User: The target is bacterial excinuclease ABC subunit C.

Target sequence: MEFTVYILYSFKTDKYYIGHTGNMDDRLMRHNGGRSTATKSGVPWLLKYTEKYASKTDAYRREMEIKAWKSRKMIESLIFKHSSAGSEHPDH

Starting minibinder: MEKEKKELEKLIKQVNETIEAMKKKFGETEVIKEVEEKFKKVKSLKSYRQFLKDVIEIFKKNEPSRYEIVKEVFSLQEIIFEYKLKNQ

Modelled complex:
């Protein structure tokens, strides 16, 4: 079974949400369907980042590590690094 | 039909909150005033779907610097809408 650590962004509230799940598609639609009390006020949530783990324990530890940064700048840096991994700026 | 109407009401509330967030982030621009006027005319699932597409095009034409984030947000709203219709 595969576990995903994810970061969501709410345009409405300008906030990030970090979590983990064994089913990313279902979890994203649950958030955006307004079915999670913690996130319904920020719908719609944009999926900005994922990391995959074989172990729920490792996914949970990574989620806690990212949350412990308490740094929007660090979160945005992580997202930017991943968004450019396979799509560099033109001519590079 | 009654489930669709209930779901449309939730989606309209959600979009209204998104429009208010745009006003907070961008100010009450002429483009946002146009979006609000079109939003007042949304009364059905058909007009809701068209409205989401219209917002993206309005920004593409008139405020291209904001187009990418508006496209991302409103394209997601379209996906959520279609998912809810199929899973009602």
């Amino acid at each position: 079974m595969e576990f995903t650590v994810y970061i969501l962004y709410s345009f409405k509230t300008d906030k990030y949400y970090i979590g983990h799940t064994g089913n990313m598609d279902d979890r994203l639609m649950r958030h955006n369907g307004g079915r999670s009390t913690a996130t319904k006020s920020g719908v719609p949530w944009l999926l900005k980042y994922t990391e995959k783990y074989a172990s729920k324990t490792d996914a949970y530890r990574r989620e806690m590590e990212i949350k412990a940064w308490k740094s929007r700048k660090m979160i945005e840096s992580l997202i930017f690094k991943h968004s450019s991994a396979g799509s560099e700026h033109p001519d590079h | 039909m009654e489930k669709e109407k209930k779901e449309l009401e939730k989606l309209i509330k959600q979009v209204n909150e998104t429009i208010e967030a745009m006003k907070k982030k961008f100010g009450e621009t002429e483009v946002i005033k146009e979006v609000e006027e079109k939003f007042k005319k949304v009364k059905s699932l058909k007009s809701y779907r068209q409205f989401l597409k219209d917002v993206i095009e309005i920004f593409k034409k008139n405020e291209p610097s904001r187009y990418e984030i508006v496209k991302e947000v409103f394209s997601l709203q379209e996906i959520i809408f279609e998912y809810k219709l199929k899973n009602q």

Model: The structures and binding outcomes discussed here are computed, not measured.

User: Is Q14I in the binder harmful or helpful to the complex?

Model: Neither; it is predicted to be roughly neutral. In helix 1, Gln14 only grazes the target's Val43, while isoleucine rests against Val43 and Pro44. The binder's Leu76 and Gln77 lose touch with that proline, however, which may cancel the gain. The starting sequence remains the working design.

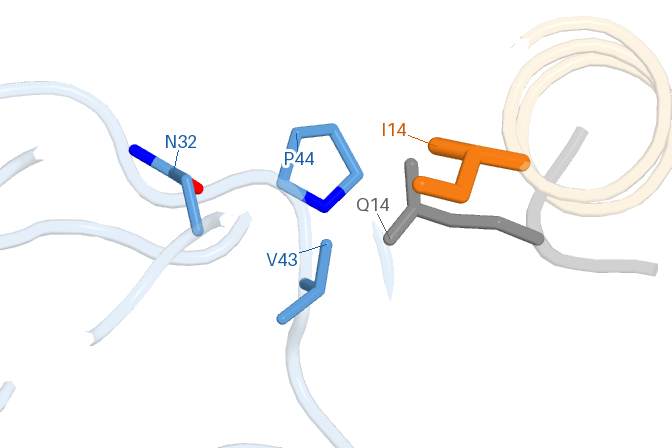
Q14I near the target's Asn32, Val43 and Pro44, with the old side chain gray, the new one orange and target residues blue. In every panel, a dashed line is a polar contact in that particular model; the text follows the consensus of the predictions, so the two can differ.

User: How would L76P change the interaction?

Model: It is predicted to weaken it. Leu76, in helix 4, lies against the target's Pro44 and Leu46, and no reliable bound arrangement emerges with proline. Proline lacks the backbone NH for helical hydrogen bonding, so it may distort the helix as well as remove packing. Leu76 stays.

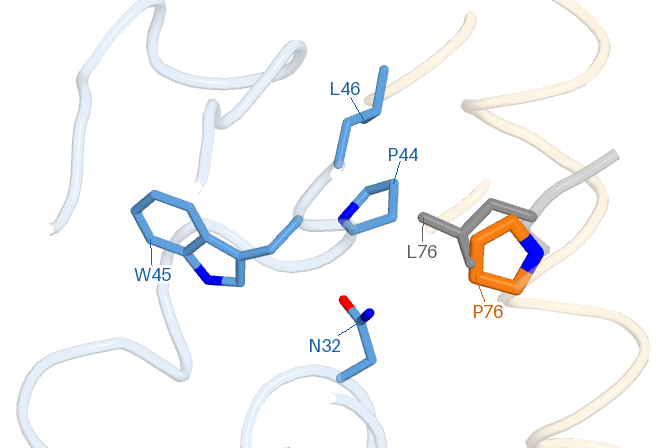
L76P beside the target's Pro44, Trp45 and Leu46.

User: Is Y83R expected to increase affinity?

Model: No; no change is expected. Tyr83, in helix 4, leans on the target's Met29, and so does arginine, whose long hydrocarbon stem may stand in for the ring. The swap is not kept.

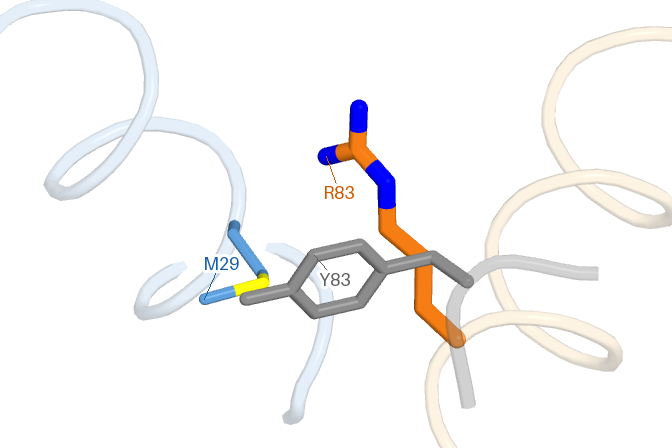
Y83R beside the target's Met29.

User: Does I80Q help or harm the complex?

Model: The prediction is that it harms it. Ile80, in helix 4, sits against the target's Asn32 and Pro44, while glutamine leaves the binder's placement uncertain. A polar amide probably covers the proline ring less well. Ile80 stays.

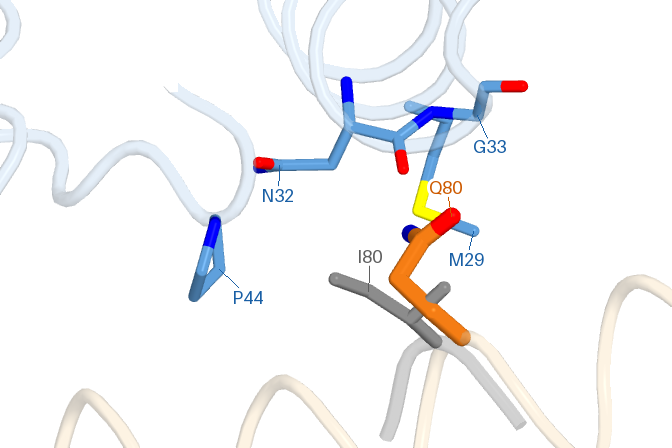
I80Q with the target's Asn32, Gly33 and Pro44.

User: What would I80Y do to the interaction?

Model: It is expected to weaken it. With tyrosine there is no dependable model of the complex. Taken with the previous step, this suggests that the spot by the target's Asn32 and Pro44 suits a compact, nonpolar side chain. The working design is unchanged.

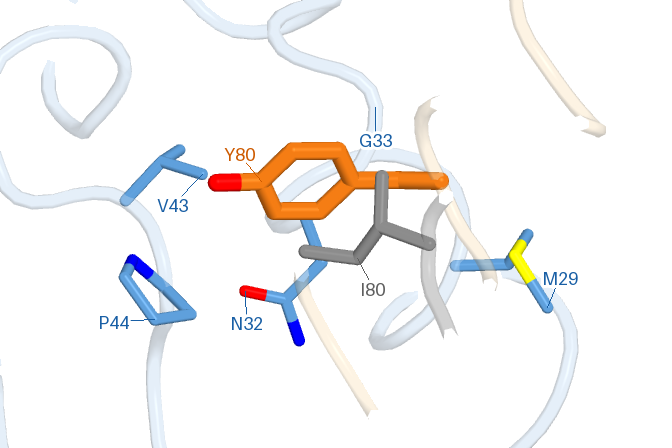
I80Y with the target's Met29, Asn32 and Pro44.

User: Should F26W raise affinity?

Model: Yes, an increase is expected. Phe26, in helix 1, meets the target's Phe11, and tryptophan keeps the same partner. Its broader ring may bury that hydrophobic side chain more fully. F26W joins the working design.

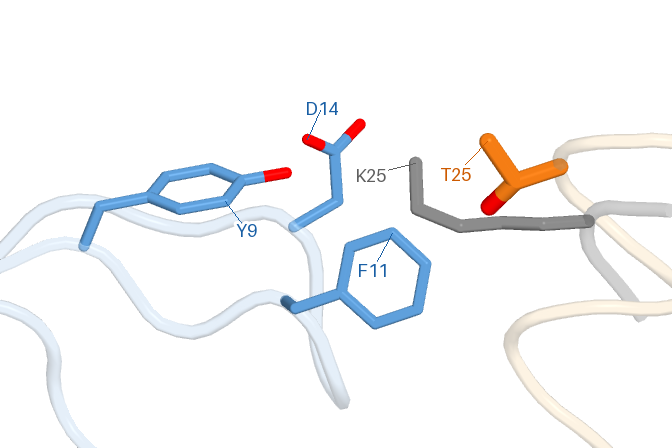
K25T near the target's Tyr9, Phe11 and Asp14.

User: Before building on that, take K25T, which comes just ahead of F26W and is made on the starting sequence. Is it expected to increase affinity?

Model: No; a decrease is expected. Lys25, in helix 1, lies along the target's Phe11 and forms a salt bridge with Asp14. The threonine variant cannot be placed with confidence; a short, neutral side chain probably serves neither role. Lys25 stays, so the working design going forward carries F26W alone.

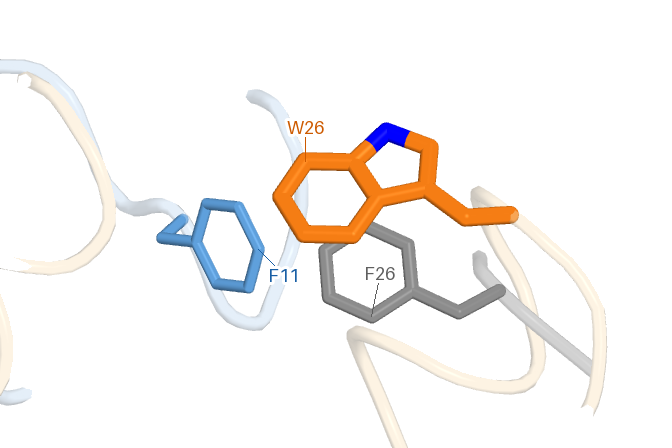
F26W beside the target's Phe11.

User: With Trp26 in the binder, how would Q14I change the interaction?

Model: It is predicted to weaken it. Gln14 brushes the target's Val43, but Ile14 now finds no lasting partner, and the binder's Ile80 loses the target's Pro44. The same swap can thus fare differently in a different background. It is dropped.

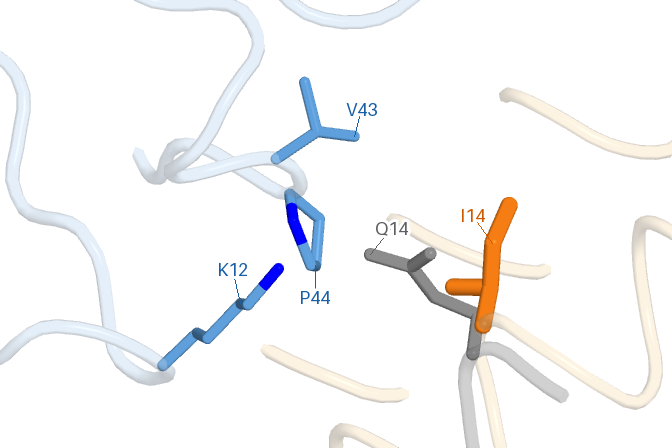
Q14I near the target's Lys12, Val43 and Pro44.

User: Is K25Y expected to increase affinity?

Model: No; a large decrease is expected. Tyrosine still touches the target's Phe11 and hydrogen-bonds to the backbone of Phe11 and Lys12, but the salt bridge to Asp14 is gone. Neither threonine nor tyrosine supplies a positive charge, which suggests that the charge matters here. Lys25 stays.

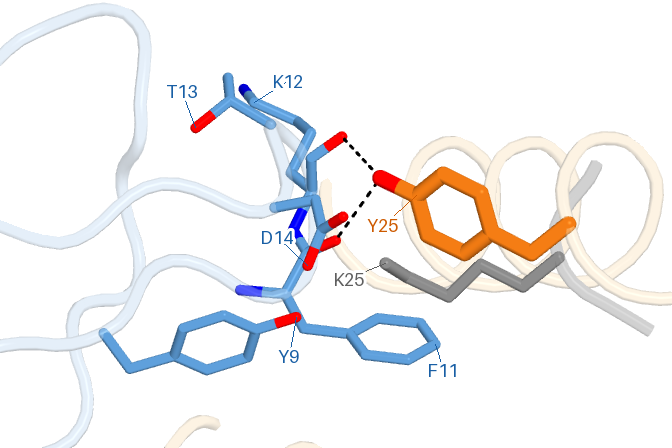
K25Y with the target's Phe11, Lys12 and Asp14.

User: Is E17Y harmful or helpful?

Model: Harmful, by prediction. Glu17, in helix 1, forms a salt bridge with the target's Lys12, which tyrosine hardly reaches. The binder's Leu76 and Ile80 also come away from the target's Pro44, so both charge pairing and packing may suffer. Glu17 is retained.

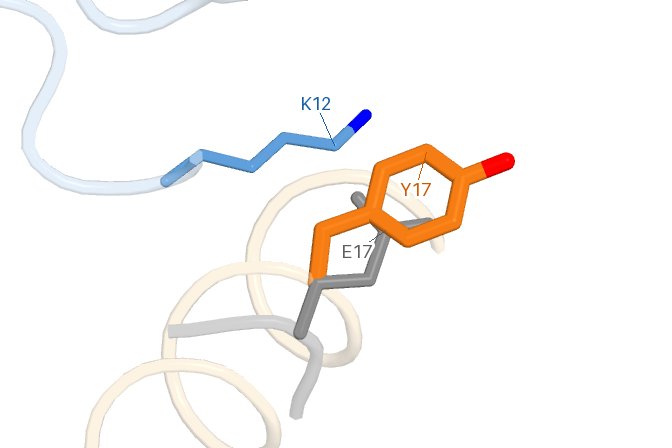
E17Y beside the target's Lys12.

User: How would E72Y affect binding?

Model: It is expected to weaken it. Glu72, in helix 4, touches the target's Leu46 and pairs with Lys48. Tyrosine keeps the leucine contact and adds a hydrogen bond to the backbone of the target's Leu47, which apparently does not repay the lost salt bridge. The swap is set aside.

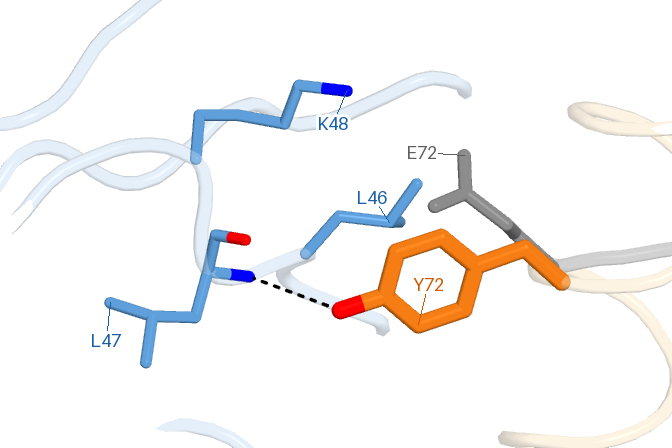
E72Y with the target's Leu46, Leu47 and Lys48.

User: Should E72R increase affinity?

Model: No; a large decrease is expected, and no convincing bound structure emerges. Arginine puts a positive charge where glutamate pairs with the target's Lys48. Repulsion could explain why this costs more than neutral tyrosine. Glu72 stays.

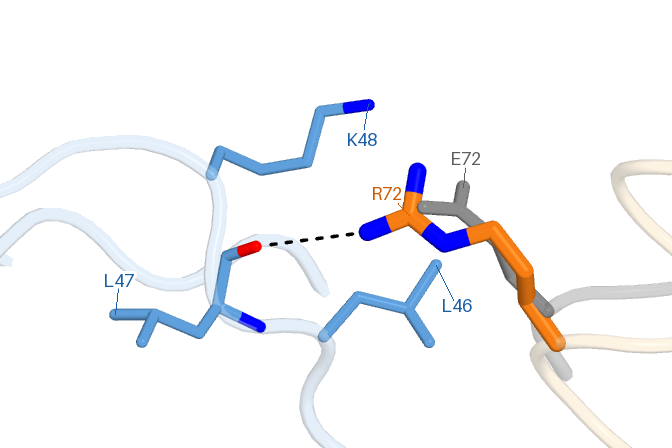
E72R with the target's Leu46, Leu47 and Lys48.

User: Does Q14W help or harm the complex?

Model: It is predicted to harm it. Tryptophan settles against the target's Val43, which Gln14 only skims, so the contacts do not explain the decline. The working design keeps Gln14.

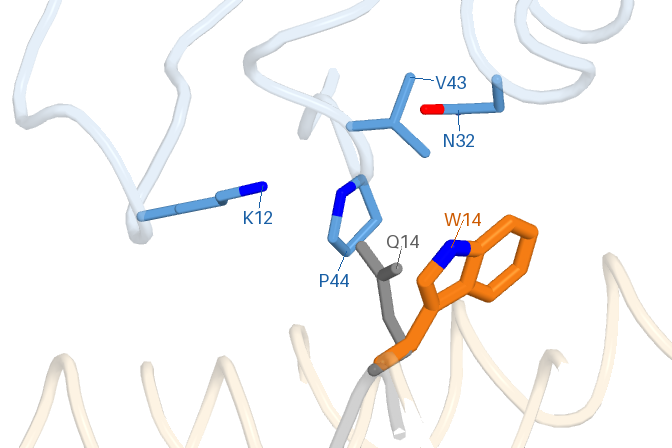
Q14W near the target's Lys12, Val43 and Pro44.

User: How would V73Y change the interaction?

Model: It is predicted to weaken it greatly. Val73, in helix 4, nestles against the target's Phe11 and Leu46. With tyrosine the binding geometry is uncertain, plausibly because the ring is too bulky for that space. Val73 stays.

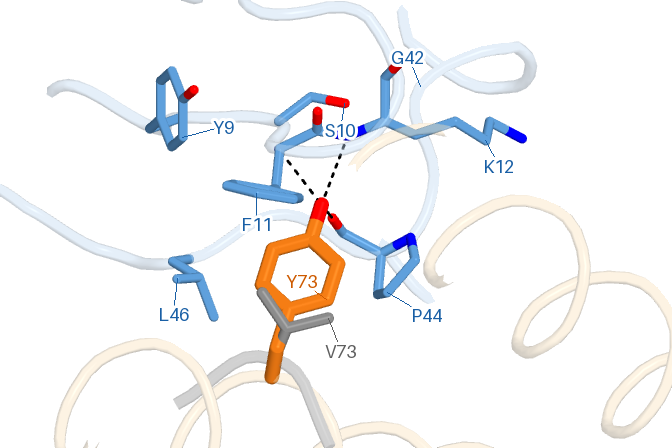
V73Y with the target's Phe11, Pro44 and Leu46.

User: Is T18I expected to raise affinity?

Model: No; it should stay about the same in the predictions. Thr18, in helix 1, touches the target's Phe11, and isoleucine reaches Pro44 as well. The added nonpolar contact brings no evident benefit, and the swap is not kept.

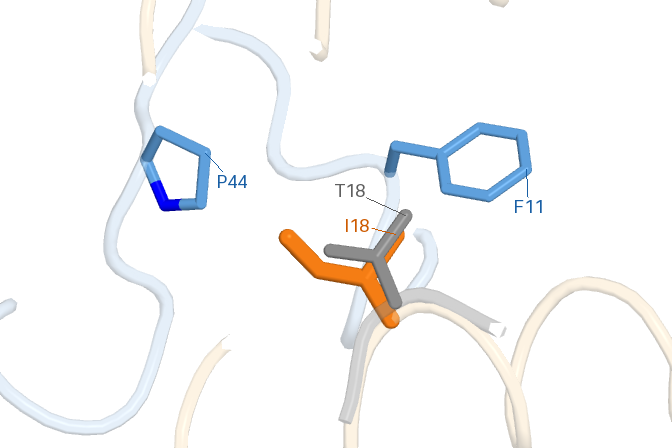
T18I beside the target's Phe11 and Pro44.

User: Is L76M harmful or helpful to the complex?

Model: Helpful, with a large predicted gain. Methionine keeps leucine's contacts with the target's Pro44 and Leu46 and extends to Asn32. The binder's Ile79 also picks up the target's Met29, although Thr18 and Gln77 lose the target's Phe11 and Pro44, respectively. A longer, flexible, helix-friendly side chain may let helix 4 seat more snugly. L76M joins F26W in the working design.

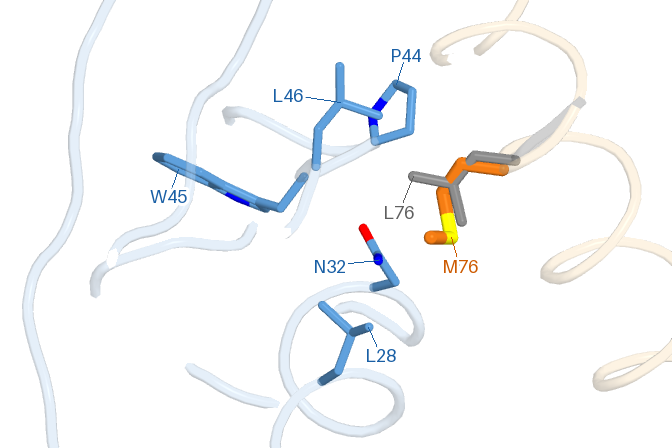
L76M with the target's Asn32, Pro44 and Leu46.

User: What would S47E do to the interaction?

Model: It is predicted to make little difference. Neither serine nor glutamate at this helix 3 position keeps in contact with the target. Elsewhere, the binder's Thr18 regains the target's Phe11, while its Lys25 loses a hydrogen bond to that residue's backbone. The swap is not carried forward.

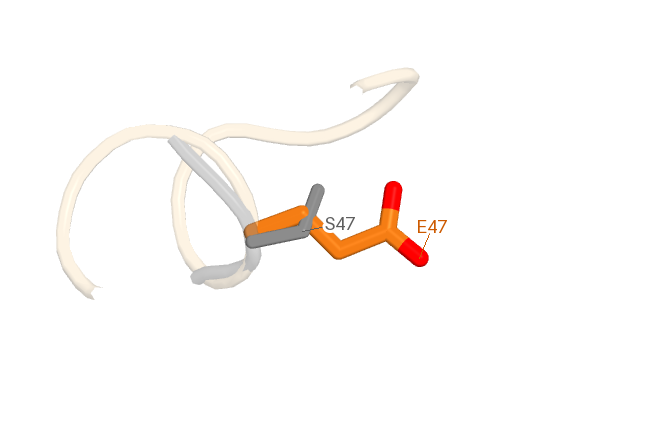
S47E, with no target residue near enough to draw.

User: Is K10E expected to increase affinity?

Model: No; no change is expected. Neither Lys10 nor glutamate, in helix 1, steadily engages the target, which probably explains why reversing this charge is tolerated. The working design stays as it is.

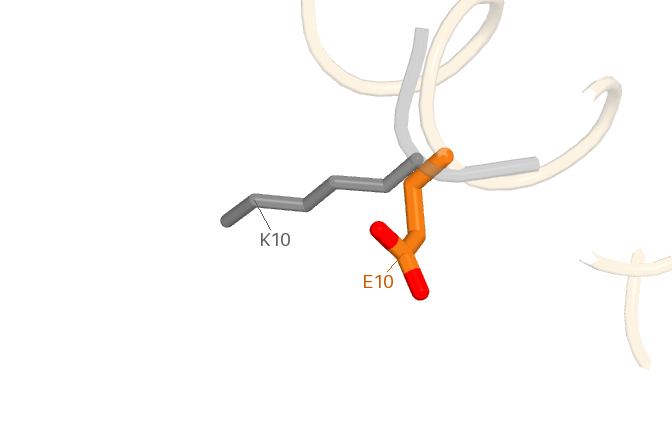
K10E, with no target residue close enough to show.

User: Which design is best overall?

Model: F26W + L76M, which is predicted to bind far better than the start and has a confidently modelled interface.

Final sequence: MEKEKKELEKLIKQVNETIEAMKKKWGETEVIKEVEEKFKKVKSLKSYRQFLKDVIEIFKKNEPSRYEIVKEVFSMQEIIFEYKLKNQ

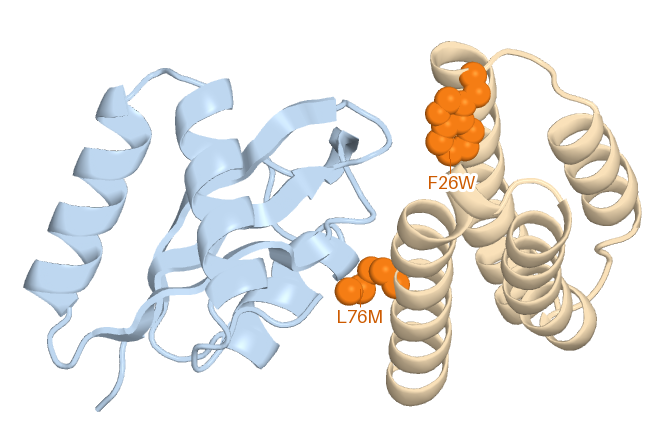
The final complex, with the target pale blue, the binder pale orange and the side chains changed by F26W + L76M as orange spheres.

User: What does this target want from a binder?

Model: The predictions favor nonpolar packing flanked by matched charges. The target's Phe11 is surrounded by the binder's Ala21, Met22, Lys25 and Trp26 from helix 1, and Ile69 and Val73 from helix 4. A large aromatic suits position 26, while compact valine is preferred to tyrosine at 73. Further along helix 4, flexible Met76 and branched Ile80 cover the target's Asn32 and Pro44, with Met76 also reaching Leu46. The binder's Ile79 and Tyr83 meet the target's Met29, and arginine is tolerated at 83.

The favored charges are negative at binder positions 17 and 72, facing the target's Lys12 and Lys48, and positive at 25, facing its Asp14. The predictions argue against trading those salt bridges for aromatic contacts or backbone hydrogen bonds, and against reversing the charge at 72. They also disfavor proline at 76 and glutamine or tyrosine at 80, and show no reward for the more hydrophobic side chains tried at 14 and 18.